Mutating a minibinder against a tail assembly chaperone

The target, a tail assembly chaperone or one domain of it: MQHFIFNIDMTDGTEHRNVAATIADQVAFSTTRARHKWPTMQDDPLLFQNFLAFSALRRTGAFAGGWDDFAAQALAVELVEAADVDPTVPTTTAV

The starting binder, 63 residues long: SNVTREDIQRGWKEVAPPARPLVHRVARELGIDDPEEADNQLGPFYFALFQALIRYLRALARQ

Backbone model:
């Protein structure tokens, strides 16, 4: 199981940066998917990605609402690419 | 941004179906004969493919 790191923008202008989703968040998705009969990750990976971000924010205390609140308030959820995590070592030598 | 949620979902509908039999074949060679278990065990591959799709679409939009 790998780490997933997200950058999240909320409609109210709040920004969450370098939010780490863990195995606990993946388990939370699996449990929630089974309960609500959501699509699998392979059928709807965008739902999976957005739920992982939500779960990580809830677990760390950065977001207090439920999933429906997050889905309504989230503007963008992006997985951080390796080149975007630490700009000091990009392959382009721009630093 | 030029890449919408709809663009991503449309791309995934084109990419995922041809990948599924490949994932199941690899799973069988690893001893996983149940396709449902194969999809669960190789979930990280599907997610990596999804991220590659997003990177590709963003690269196209920047041209």
């Amino acid at each position: 199981m790998q780490h997933f790191i997200f950058n999240i923008d909320m409609t109210d202008g709040t920004e969450h940066r370098n939010v780490a989703a863990t195995i606990a968040d993946q388990v939370a998705f699996s449990t929630t998917r089974a309960r609500h009969k959501w699509p699998t990750m392979q059928d709807d990976p965008l739902l999976f990605q957005n739920f992982l971000a939500f779960s990580a924010l809830r677990r760390t205390g950065a977001f207090a609402g439920g999933w429906d609140d997050f889905a309504a308030q989230a503007l963008a959820v992006e997985l951080v690419e390796a080149a975007d995590v630490d700009p000091t070592v990009p392959t382009t030598t721009a630093v | 941004s030029n890449v919408t949620r709809e663009d991503i979902q449309r791309g995934w509908k084109e990419v995922a179906p041809p990948a599924r039999p490949l994932v199941h074949r690899v799973a069988r060679e690893l001893g996983i004969d149940d396709p449902e278990e194969a999809d669960n065990q190789l979930g990280p591959f599907y997610f990596a493919l999804f991220q590659a799709l997003i990177r590709y679409l963003r690269a196209l939009a920047r041209q």

The site centres on the target's mostly helical stretch from M41 to N50, where acidic D43 and D44 and polar Q42 and Q49 lie among nonpolar side chains. Strand residues F4, E78 and L79 complete it, and the binder faces it with two helices. All structures and binding effects here are computed rather than measured, and may be mistaken.

1. True or false: compared with the starting binder, Y46N changes binding very little? False; predicted binding deteriorates. Y46, on the binder's second helix, rests against target Q42, and with asparagine there is no reliable pose. The shorter side chain probably cannot replace the ring's broad surface.

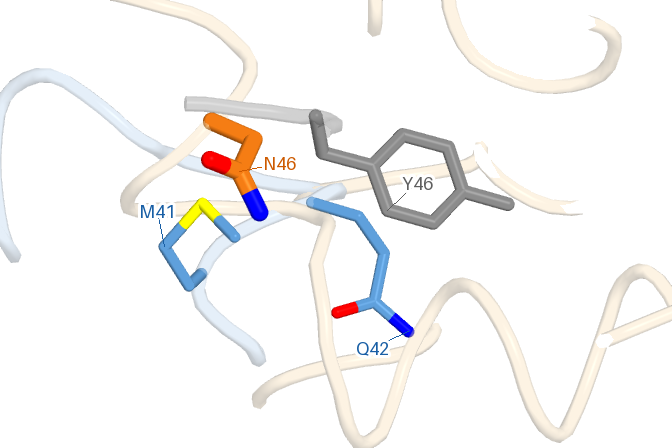
Y46N overlaid on the earlier pose near target M41 and Q42, with the old side chain gray, the new one orange and target residues blue. The close-ups each come from a single predicted structure, whose polar contacts are dashed; the discussion ignores those that don't recur across predictions.

2. Would the F50Q variant bind better or worse than the running best? Worse, in the prediction. F50 on the second helix covers target P45 and L46, while the variant's placement is uncertain. A polar amide is presumably a poor partner for these nonpolar residues.

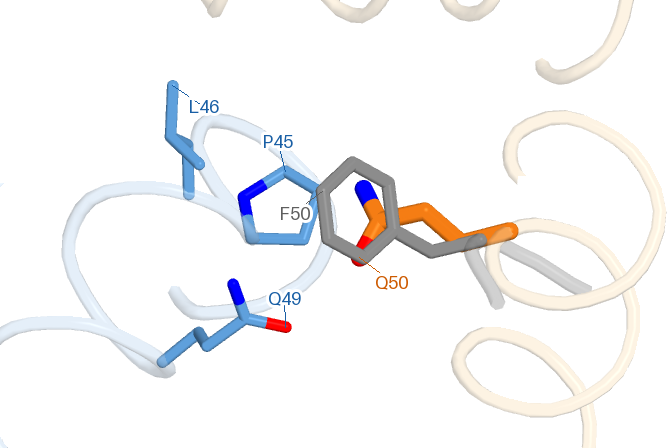
F50Q overlaid on the earlier pose, with target P45, L46 and Q49.

3. Does R5D make this a better or a worse binder? A better one, as modelled, and it becomes the running best. Arginine and aspartate at this first-helix position both lie against target L46, so the contacts do not explain the gain. Aspartate often stabilises the start of a helix, which may help here.

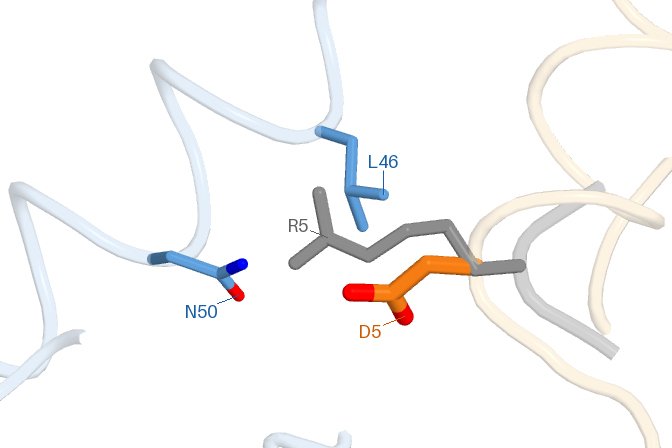
R5D with target L46 and N50.

4. Will L42F let the binder engage the target more strongly? No, it is expected to bind about as strongly, and L42 stays. Neither side chain makes a lasting target contact from this second-helix position, so the ring seems to have nothing to add.

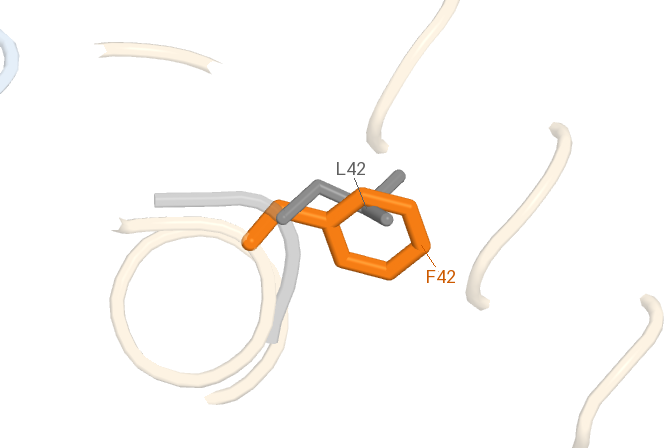
L42F, with no target residue close enough to draw.

5. Does R20Q favour binding or disfavour it? It heavily disfavours predicted binding. R20 on the first helix forms a salt bridge with target D43, whereas the variant cannot be placed with confidence. Glutamine can hydrogen-bond but is shorter and neutral, which suggests that charge and reach matter here.

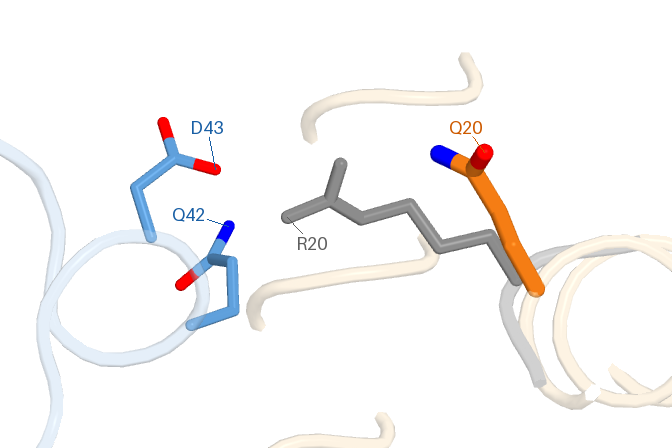
R20Q overlaid on the earlier pose, with target Q42 and D43.

6. True or false: W12L leaves binding much as it is? False; computed binding deteriorates sharply. W12 on the first helix hydrogen-bonds to the backbone of target Q42 and sits against P45. Leucine, which yields no dependable pose, is still hydrophobic but lacks both the flat ring and its NH donor.

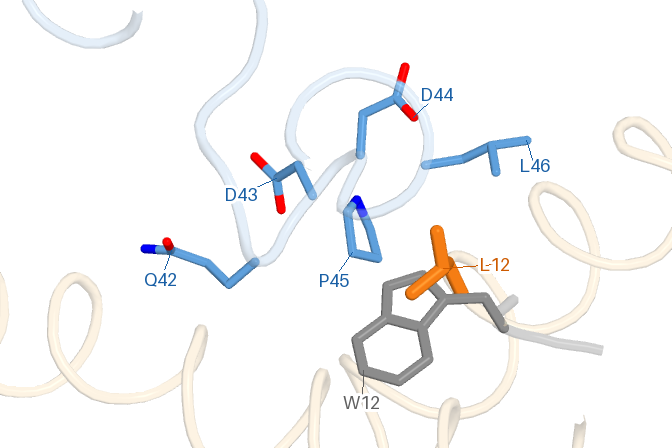
W12L overlaid on the earlier pose, with target Q42 through L46.

7. Would R55N bind better or worse than the running best? Far worse, by prediction. R55 on the second helix only grazes target E81, yet asparagine leaves the pose in doubt. So light a contact hardly explains the loss, though longer-range attraction to the target's acidic residues might.

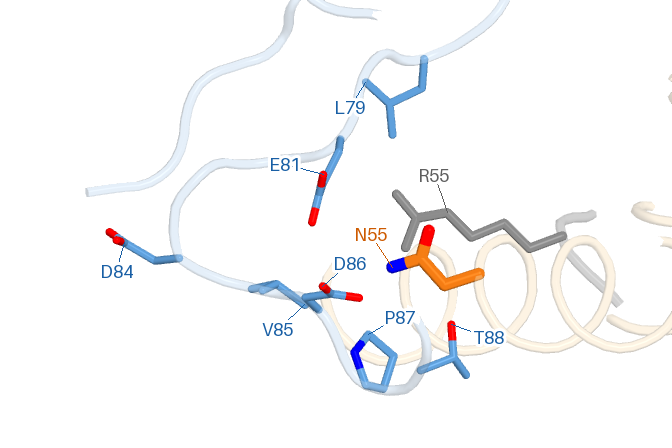
R55N with target residues including L79, E81, D84 and D86.

8. Does W12Q turn this into a better or a worse binder? A far worse one, as computed. Tryptophan's bond to the target Q42 backbone and its contact with P45 give way to an uncertain pose. Since neither a hydrogen-bond donor nor hydrophobic leucine substitutes, the position probably needs the large indole ring itself.

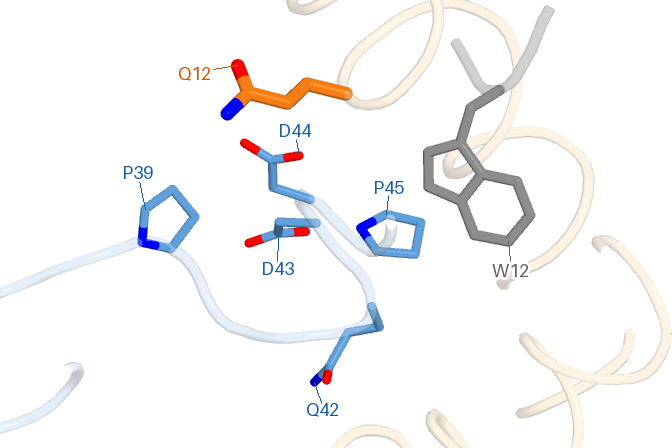
W12Q overlaid on the earlier pose, with target P39 and Q42 through P45.

9. Will R55Y let the binder engage more strongly? No, it is modelled to engage far less strongly. Arginine's faint contact with target E81 is replaced by no trustworthy arrangement. Tyrosine offers more bulk than asparagine, so size alone seems not to be what is missing.

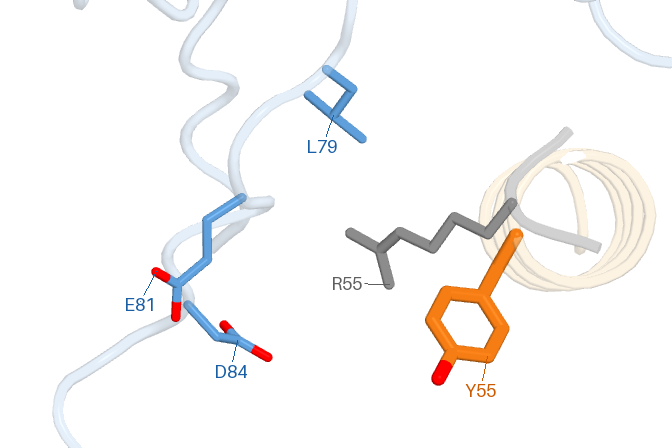
R55Y with target L79, E81 and D84.

10. Does Q9L favour binding or disfavour it? Neither, the prediction suggests, and the mutation is not kept. Q9 on the first helix scarcely reaches target D44 and L46, while leucine settles against both. Any gain from covering L46 may be offset by putting a nonpolar group beside charged D44.

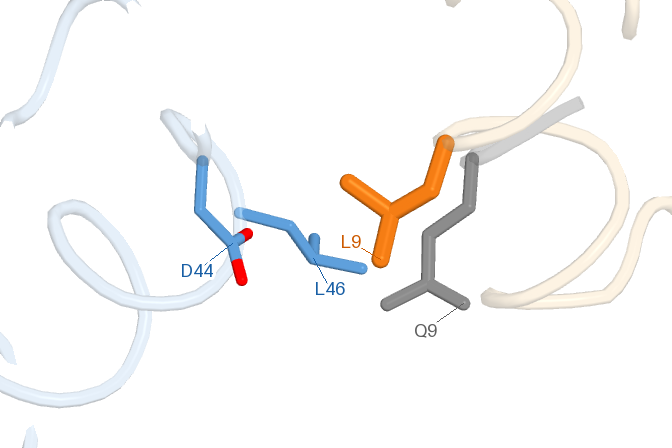
Q9L with target D44 and L46.

11. True or false: F47M makes little difference to binding? False; modelled binding deteriorates. F47 on the second helix nestles among target F4, M41, F48 and Q49, and methionine gives no convincing pose. A flexible chain probably fills this partly aromatic pocket less well than a rigid ring.

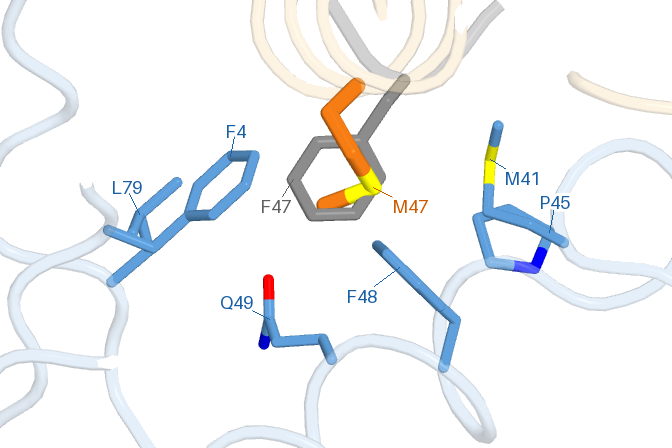
F47M with target residues including F4, M41, F48 and Q49.

12. Would the R55W variant bind better or worse than the running best? It is predicted to bind far worse. Where arginine brushes target E81, tryptophan leaves the complex unresolved. Asparagine, tyrosine and tryptophan differ widely in shape but are all neutral, making lost positive charge the likeliest shared cause.

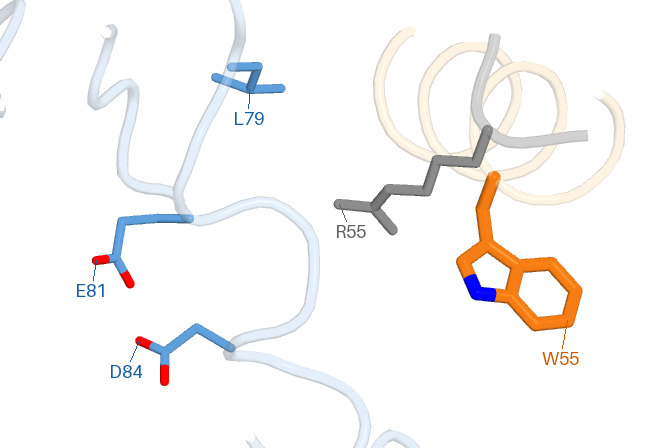
R55W with target L79, E81 and D84.

13. Is the binder better or worse with Q51I? Far worse, in the computation. Q51 on the second helix hydrogen-bonds to target Q49 and leans on L79; the variant has no secure pose. Isoleucine might suit L79 but cannot make the hydrogen bond, and its branched shape may also fit poorly.

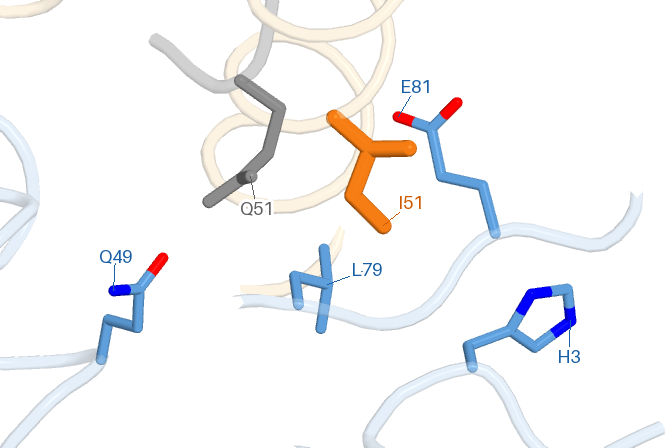
Q51I with target H3, Q49, L79 and E81.

14. Will Q9R let the binder engage the target more strongly? Yes, far more strongly by prediction, and it joins R5D in the running best. Glutamine hardly meets target D44 and L46, but arginine forms a salt bridge with D44 and lies along L46. Leucine contacts both without benefit in round 10, so the charge pair probably supplies the gain.

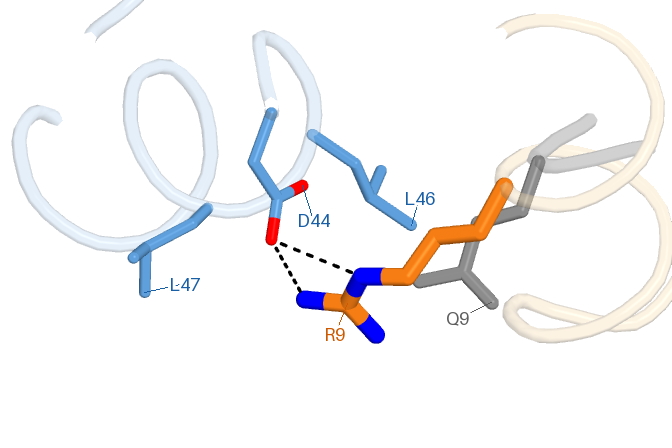
Q9R with target D44, L46 and L47.

15. Does A48N favour binding or disfavour it? It greatly disfavours computed binding. Neither residue holds a steady target contact from this second-helix position, but the pose shifts. Direct contacts offer no explanation; the larger, polar asparagine may disturb the helix or how it seats.

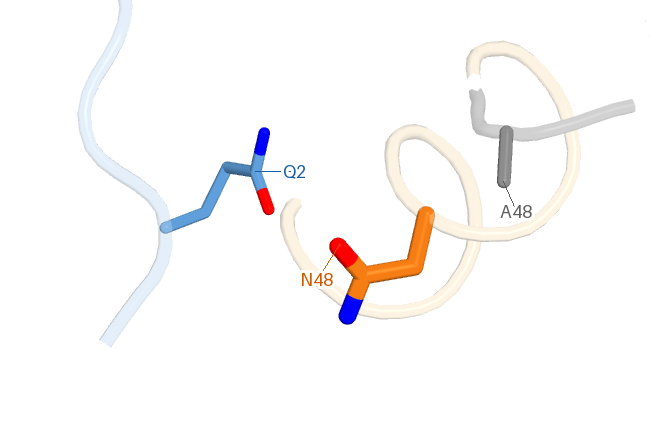
A48N with target Q2.

16. True or false: compared with the running best, A16L changes binding very little? False; predicted binding improves, and the mutation is carried forward. A16 on the first helix just skims target Q42, and leucine skims both Q42 and D43, while a backbone hydrogen bond between binder D39 and target Q42 is lost. These contacts do not account for the gain, though leucine may improve packing within the binder.

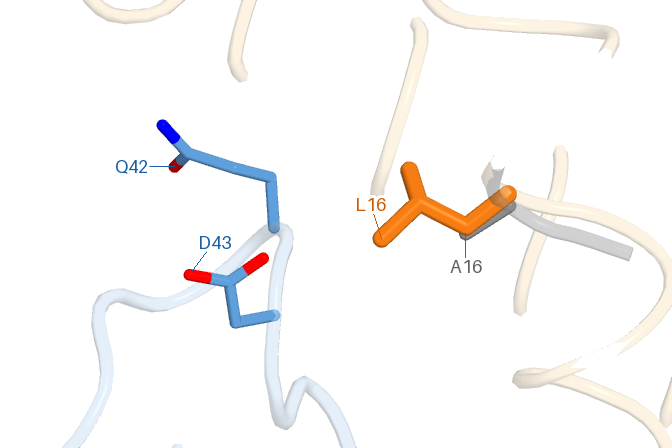
A16L with target Q42 and D43.

17. Would Q41A bind better or worse than the running best? Neither; it is expected to bind about the same, so binder Q41 stays. This second-helix position has no persistent target contact before or after, which probably explains why trimming it is tolerated.

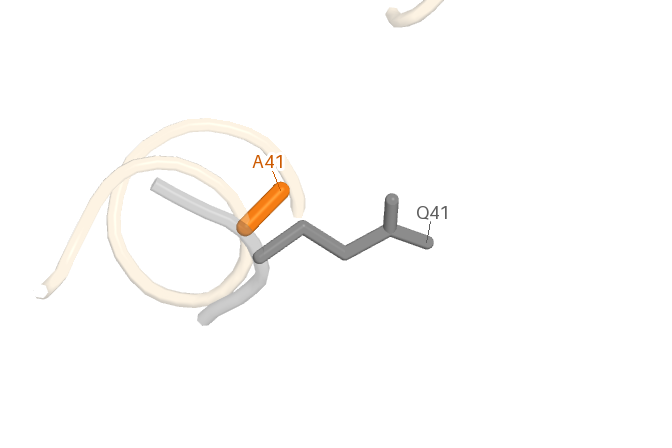
Q41A, with no target residue close enough to draw.

18. Does L22A make a better or a worse binder? Neither; modelled binding stays comparable, and the running best is unchanged. Neither leucine nor alanine steadily meets the target from this first-helix position, so its bulk appears to matter little.

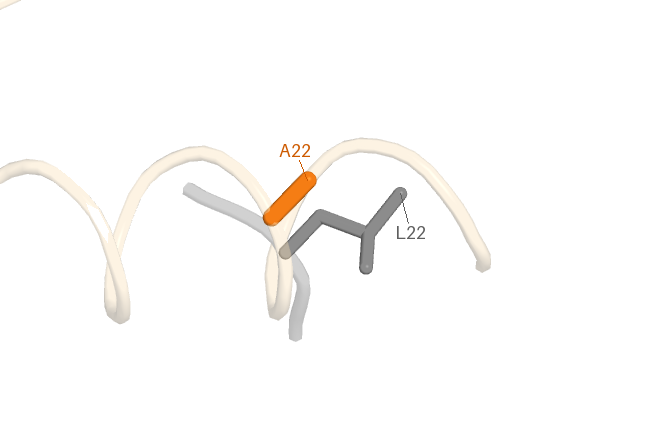
L22A, with no target residue close enough to draw.

The best design overall is R5D/Q9R/A16L, predicted to bind far better than the start and with a confidently modelled interface: SNVTDEDIRRGWKEVLPPARPLVHRVARELGIDDPEEADNQLGPFYFALFQALIRYLRALARQ

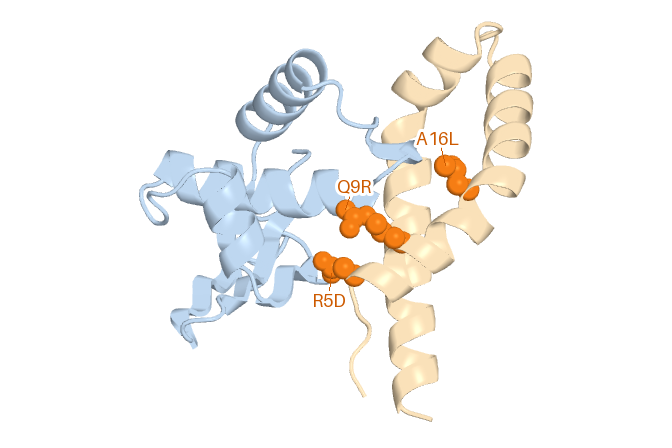
The final complex, with the target pale blue, the binder pale orange and the R5D/Q9R/A16L side chains as orange spheres.

The predictions favour a binder that lays aromatic rings over the target's helical stretch. Binder W12 covers P45 and bonds to the Q42 backbone, Y46 meets M41 and Q42, F47 fills the pocket of F4, M41, F48 and Q49, and F50 covers P45, L46 and Q49. Around these rings they favour matched polar partners: binder R9 for target D44, R20 for D43, and Q51 for Q49. They also prefer arginine at binder position 55, aspartate at 5, leucine at 16 and alanine at 48, for reasons the contacts leave open.

On the same computed evidence, the mutations to avoid are those that replace the interface rings with smaller or more flexible side chains, neutralise binder R20 or R55, remove the amide of Q51, or put asparagine at 48. At binder position 9, a positive charge appears to achieve what nonpolar contact alone does not, while positions 22, 41 and 42 tolerate the mutations tried without predicted benefit.